# Mutating a minibinder against PaaI

The target is PaaI, an aromatic compound degradation protein from Actinomycetota. Its binding site is a stretch of β-sheet with neighboring loops and helices, where exposed hydrophobic side chains lie beside arginines and accessible backbone groups.

Target sequence: MSVDRTRTYTWSDPRLLASAASELDGAEFLKKIGSGDLPAPPVAETTGLTMAEIGDGYARFELTPAEWHYNPIGSVHGGVLSTLADTALGCAVHSKLPAGTGYTSLDLTIKFTRQATLDSGTLTCEGRVVASGRRTATAEGRITDSSGRVIAHAVTTCLLLG

Starting sequence of the 89-residue minibinder: SLNYFLTPEEREELLRLKAEAHEALLRAEARDRARRIAAGETPEELAVDRQPAPDPDAERAYDRIMEAIRRVARRAGIDLAKGVTLNLN

Predicted starting complex, target first:
Amino acid sequence: MSVDRTRTYTWSDPRLLASAASELDGAEFLKKIGSGDLPAPPVAETTGLTMAEIGDGYARFELTPAEWHYNPIGSVHGGVLSTLADTALGCAVHSKLPAGTGYTSLDLTIKFTRQATLDSGTLTCEGRVVASGRRTATAEGRITDSSGRVIAHAVTTCLLLG
Amino acid sequence: SLNYFLTPEEREELLRLKAEAHEALLRAEARDRARRIAAGETPEELAVDRQPAPDPDAERAYDRIMEAIRRVARRAGIDLAKGVTLNLN
């Protein structure tokens, strides 16, 4: 007999974060999410990604592979890896911004160099700002598995709104 | 967040302006790369990610999206001096 897989999760109203984002420096905002003083954004609940560290132009996020991340051929879906990378790189940019300065990704370029599976252990993405100016910021990062092997590499450019 | 105050028409306009800014940035980067090649930069120097030189088209595209944001803020009664959070992804 086949038994279906079930996953249940909940999320907070995303509008709660939007109010706080305009009032706090980016690094302070992200740290309050990491400490639990602010709720995680809904995408963290849907994917299971977690914040491990926020610095100045730096963010480290983690994702532990699960079956519900899988593509139809038995590895973590490239879109899930892309979400991990987009979050880490975007938060690295956000961590440099003063209160009320918004940003939006213009692109995300990701190269997949190794499959990720349940056996990979916790995946880590370290995002770093590598260039910034008045109007744009560029961040890059790598996804590594629990053994330090590179799973993917990504670059994003964000438009700064403020 | 300004996202929650956008009319459908304002959201569509901001998305068009974002796309225009992206294209203008790509063209500015291409022009800057061409100048760097003509100036004799090596492949190693060209590979360094850096801000391109100022570009009038990129400046104008940025100014258009920021002006549209200011118009929305004025309509919605939002104080731009306190900053504005916007995500158009």

Every structure and binding change described here is a computational prediction rather than a measurement.

At the start, the binder's helix 1 lies against target Thr104, Ser105, Leu106 and Thr136, while helix 3 covers target Leu159 and Leu161 and reaches Arg134 and Arg135. Loops, including both ends of the binder chain, add further contacts. Each variant is made from, and compared with, the parent sequence, meaning the best design so far.

## The helices and the C-terminal loop

Binder Tyr62, on helix 3, rests against target Arg135 and Leu159 and hydrogen bonds to the backbone of Leu160. Mutating Tyr62 to His likely makes the binder neither tighter nor looser than the parent sequence.

Histidine keeps these contacts and adds a hydrogen bond to Arg135, while binder Ile65 loses touch with Leu159. One polar ring appears to substitute for the other without net gain, and Tyr62 stays.

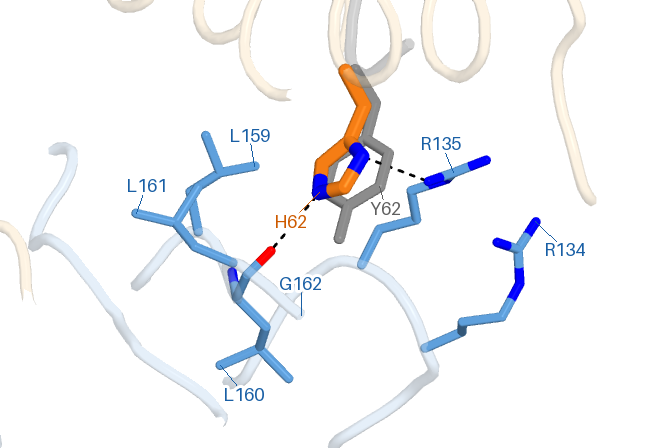
Tyr62 to His, with the old side chain in gray, the new one in orange, and target residues including Arg135, Leu159 and Leu160 in blue. In every panel, a dashed line is a polar contact in that particular model; the text goes by what most predictions agree on, which may be fewer bonds.

The next variant pairs Lys82 to Arg with Gly83 to Ile in the binder's C-terminal loop. Both original residues graze target Gly100, and the lysine also grazes Ser22. In this double mutant, predicted target binding is preserved.

Arg82 lies against target Ser22 and forms a salt bridge with Glu23. Binder Ile83 and Val84 make backbone hydrogen bonds to target Gly102 and Tyr103, respectively, and the valine also meets target Ala21. The contacts do not explain why these additions bring no benefit, and neither mutation is kept.

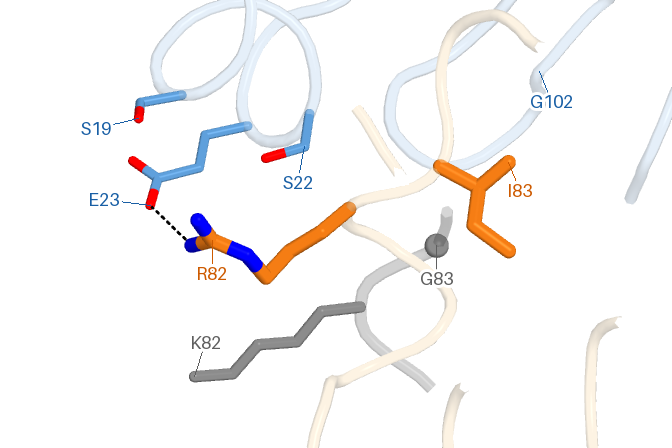
Lys82 to Arg and Gly83 to Ile near target Ser22, Glu23 and Gly102, with the old binder superimposed on the new pose.

On helix 1, the binder's own Ala21 only brushes target Leu159. Change Ala21 to Ser and the binder is expected to end up binding much like the parent sequence. Serine makes the same faint contact, and its hydroxyl seems to find no partner, so alanine remains.

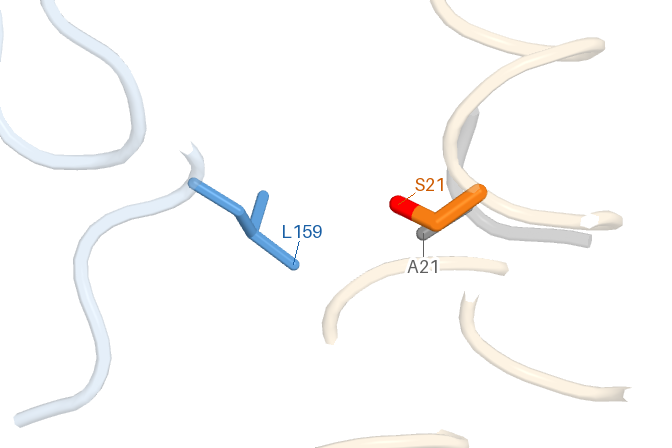
Binder Ala21 to Ser beside target Leu159.

Back in the C-terminal loop, Val84 to Thr comes together with Asn87 to Phe. The valine hardly reaches target Gly102, and the asparagine is just as marginal at target Thr104. Modeling suggests that, with these mutations, the binder gains affinity for the target.

Thr84 only skims target Ser22 and Gly100, but Phe87 settles against target His94 and Tyr103. Placing a ring against these aromatic side chains plausibly buries useful surface, although the two mutations are not tested separately. Both enter the parent sequence.

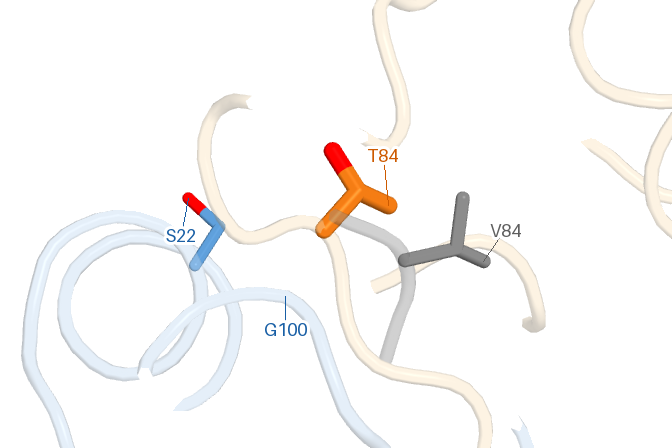
Val84 to Thr near target Ser22 and Gly100.

In the same loop, binder Gly83 now sits at the fringe of target Ser22, Glu23 and Gly100. With Gly83 to Ala, affinity for the target will probably stay put. Alanine makes only glancing contact with Ser22, so its methyl group presumably buries little. Glycine is retained.

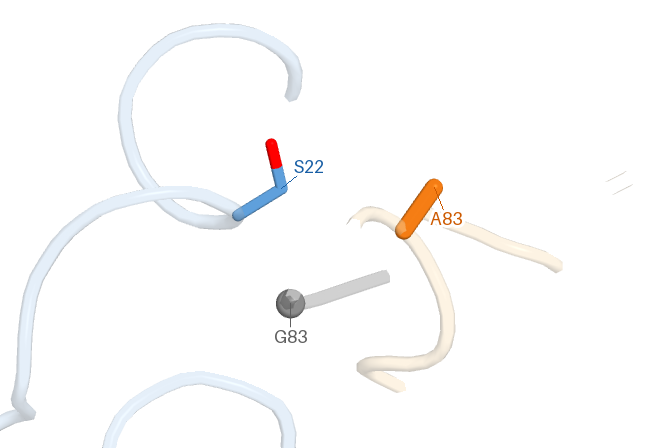
Gly83 to Ala near target Ser22, with the old binder overlaid on the new pose.

## Helix 3 and the surface around target Arg135

In the current parent sequence, binder Asp63 forms a salt bridge with target Arg135, and binder Met66 leans on target Leu161. Combining Asp63 to Gln with Met66 to His likely makes a looser binder.

The model cannot place this variant reliably on the target, so its contacts are unknown. Glutamine removes a negative charge beside an arginine, and histidine puts a polar ring where a flexible hydrophobic chain meets leucine. Either could be responsible, and both are dropped.

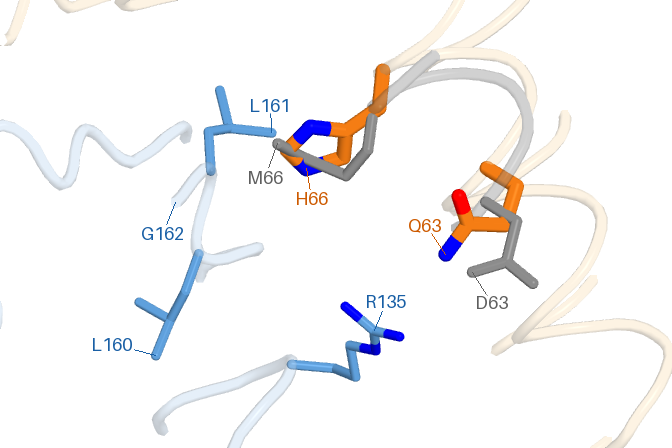
Asp63 to Gln and Met66 to His, with target Arg135 and Leu161.

Binder Glu59, also on helix 3, makes salt bridges with target Arg134 and Arg135. For the mutant Glu59 to Tyr, computed target binding is about unchanged.

Tyrosine gives up both salt bridges but still lies along Arg135, and binder Ser1 gains a backbone hydrogen bond to target Ala18. These charge pairs may be worth little, as is common where water competes for them, or the new arrangement may compensate. Glu59 stays.

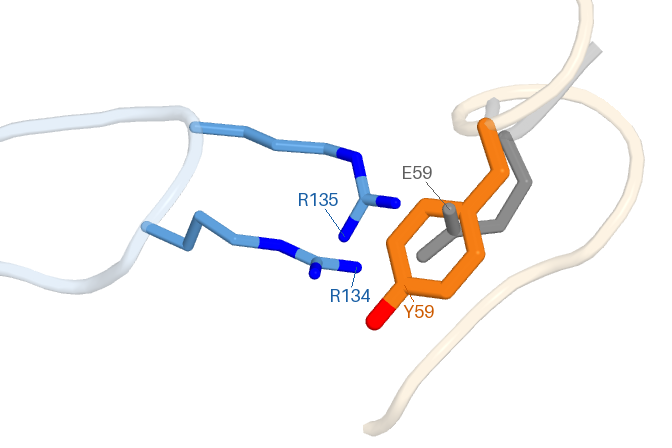
Glu59 to Tyr beside target Arg134 and Arg135.

Its neighbor on the helix, Ala58, has no consistent contact with the target. Mutate Ala58 to Phe and the design ends up a stronger binder in the prediction.

The ring fits against target Arg135, Thr136 and Leu159. Binder Ser1 again bonds to the backbone of target Ala18, while binder Glu59 loses its salt bridge to Arg134 and its packing against Arg135, and binder Ile65 leaves Leu159. Filling space that alanine cannot reach apparently outweighs these losses. Phe58 is carried forward.

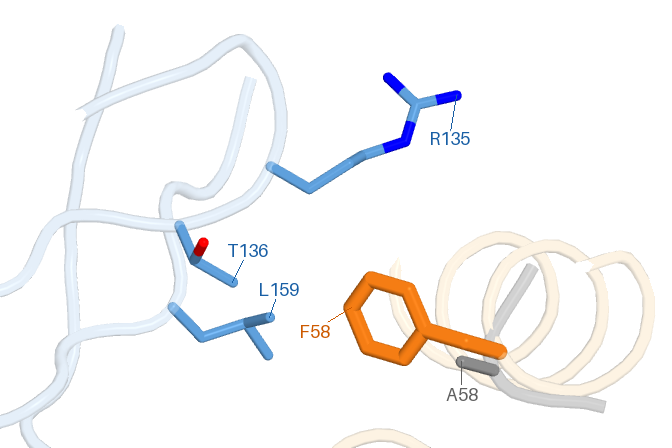
Ala58 to Phe with target Arg135, Thr136 and Leu159.

The next variant combines Phe58 to Asp, at that same patch, with Tyr4 to Arg in the binder's N-terminal loop, where tyrosine rests on target Arg15 and Ala18. Modeling suggests that the binder loses affinity upon these mutations.

Arg4 finds no lasting contact. Asp58 forms a salt bridge with target Arg135 but no longer covers Thr136 or Leu159. Binder Ile65 returns to Leu159, while binder Tyr62 loses a hydrogen bond to the backbone of target Gly162, and binder Thr85 parts from target Gly102. A charge pair seems a poor replacement for the ring's packing, though the mutation at position 4 may share the blame. Neither is kept.

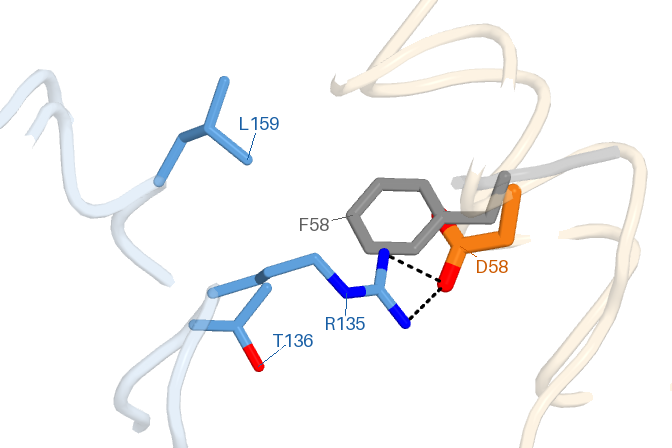
Phe58 to Asp with target Arg135, Thr136 and Leu159.

## The loop facing target Val130

Binder Asp49, in the loop before helix 3, touches target Val130 and lies close to target Glu140. In the event of Asp49 to Ile, affinity for the target is predicted to increase.

Isoleucine contacts both Val130 and Thr138 on the target's sheet. The mutation probably helps in two ways: it removes repulsion between neighboring negative charges, and it gives the valine a nonpolar partner. Ile49 joins the parent sequence.

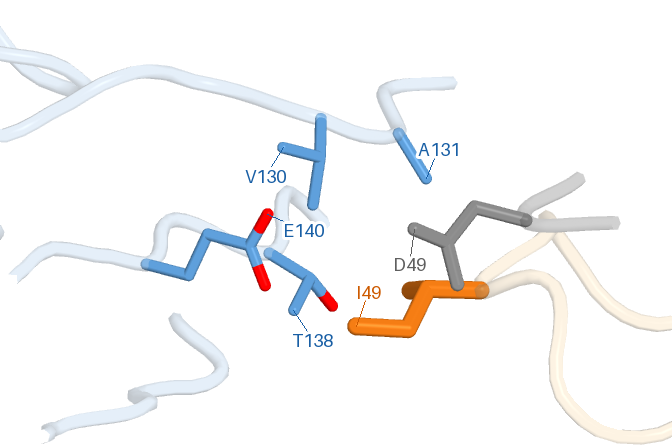
Asp49 to Ile among target Val130, Thr138 and Glu140.

## The terminal loops and helix 3

Lys82 to Asn and Asn89 to Gln are made together in the C-terminal loop. The lysine only grazes target Ser22 and Glu23, whereas Asn89 hydrogen bonds to both the backbone and side chain of target Ser105. Together, the mutations likely leave the binder neither tighter nor looser.

Asn82 brushes Ser22, and Gln89 keeps just a light touch on target Thr104 and Ser105. The lost hydrogen bonds may count for little at a flexible chain end. The parent sequence is unchanged.

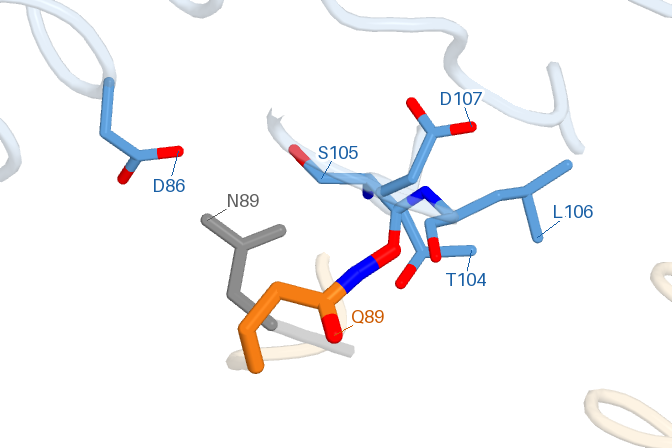
Asn89 to Gln near target Thr104 and Ser105.

Binder Phe87 now sits against target His94, Gly102 and Tyr103. In the mutant Phe87 to His, modeled target binding is preserved.

Histidine loses the contacts with His94 and Gly102, but stays against Tyr103 and hydrogen bonds to its backbone. A ring beside Tyr103 may be the feature that matters, with the new bond offsetting reduced packing. Phe87 remains.

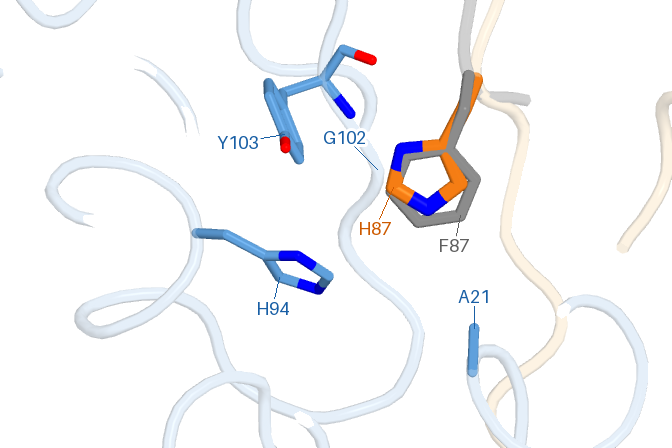
Phe87 to His with target His94, Gly102 and Tyr103.

At the binder's other end, Tyr4 still contacts Arg15 and Ala18 on a target helix. Change Tyr4 to Met and the binder is expected to bind about as well as the parent sequence.

Methionine merely skims target Ser19, which suggests that the tyrosine's packing is dispensable. It also points toward Phe58 to Asp as the costlier half of the earlier pair, although arginine at position 4 is not tested alone. Tyr4 stays.

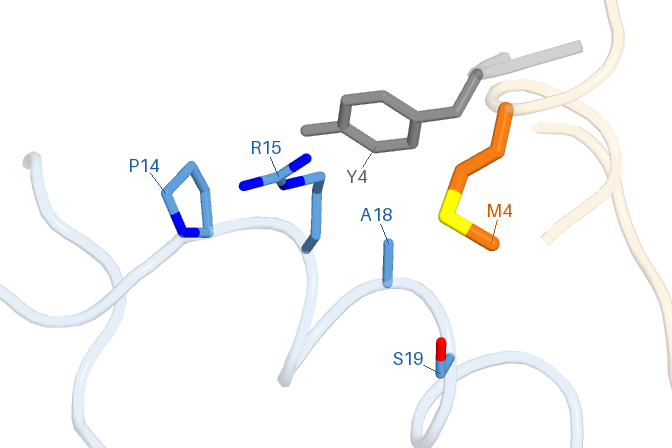
Tyr4 to Met near target Arg15, Ala18 and Ser19.

On helix 3, binder Tyr62 continues to cover target Arg135 and Leu159 and to bond with the backbone of Leu160. Modeling suggests that, upon Tyr62 to Met, the binder retains its affinity.

Methionine keeps the packing without the hydrogen bond. Elsewhere, binder Asp63 gains a salt bridge to Arg135, binder Met66 reaches target Gly162, and binder Gly83 makes a backbone hydrogen bond to target Gly100. Tyrosine, histidine and methionine all cover the same patch, so that coverage may matter more than the bond. The mutation is not adopted.

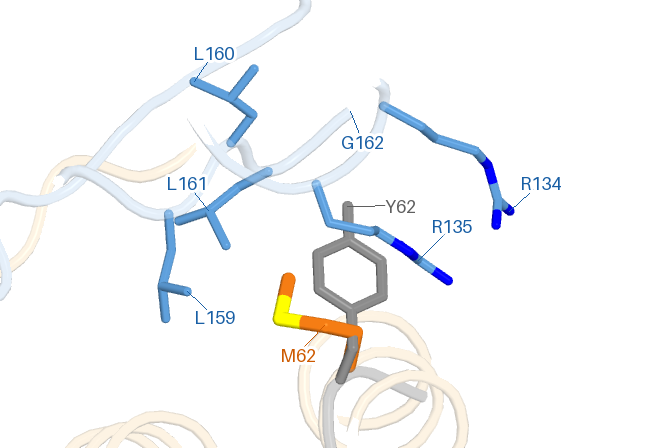
Tyr62 to Met with target Arg135, Leu159 and Leu160.

Binder Asn89 still holds its hydrogen bonds to target Ser105. With Asn89 to His, affinity will probably stay where it is.

Histidine scarcely reaches Ser105. On helix 1, binder His22 gains a hydrogen bond to target Asp107, while binder Leu25 loses contact with target Thr136. As with glutamine, the result suggests that the terminal hydrogen bonds are not essential. Asn89 is retained.

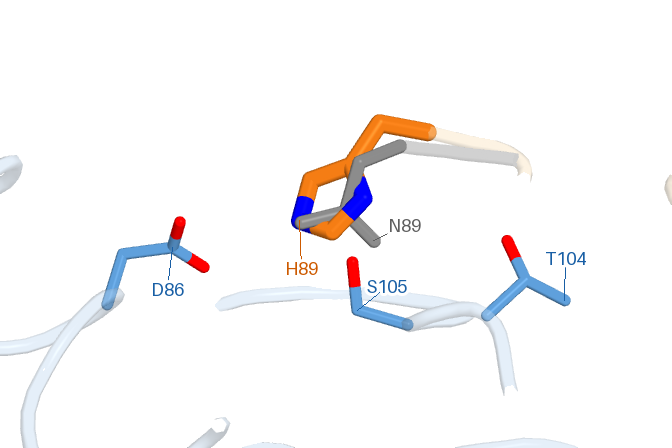
Asn89 to His near target Asp86, Thr104 and Ser105.

## The interface as a whole

The best design carries Asp49 to Ile, Ala58 to Phe, Val84 to Thr and Asn87 to Phe. It is predicted to bind far better than the starting design, and its interface is modeled with confidence.

Final sequence: SLNYFLTPEEREELLRLKAEAHEALLRAEARDRARRIAAGETPEELAVIRQPAPDPDFERAYDRIMEAIRRVARRAGIDLAKGTTLFLN

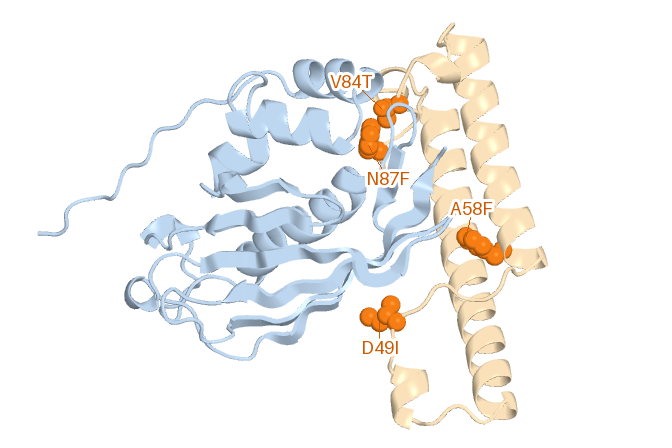
The final complex, with the target in pale blue, the binder in pale orange, and side chains that differ from the start as orange spheres.

The predictions favor a binder that covers this target's exposed nonpolar surface. That means a large hydrophobic side chain at binder position 58 against target Arg135, Thr136 and Leu159, and an aliphatic one at position 49 against target Val130 and Thr138. A ring at position 87 beside target Tyr103 also appears favorable, though its benefit is seen only alongside Thr84. Position 62 accepts several bulky side chains that reach Arg135 and Leu159.

Around these positions, binder Met66, Ile69 and Leu86 gather on target Leu161, binder Lys18 hydrogen bonds to target Thr104 and Ser105, and binder Gln51 bonds to target Thr136. These contacts appear in both the starting and final models, but their individual worth is untested.

The predictions argue against an acidic residue near target Glu140. Less certainly, because the mutations come in pairs, they disfavor a small charged residue at position 58 and the combined loss of Asp63 and Met66. Extra hydrogen bonds and salt bridges at the edges generally leave predicted binding about the same, so the predictions favor filling the nonpolar patches first.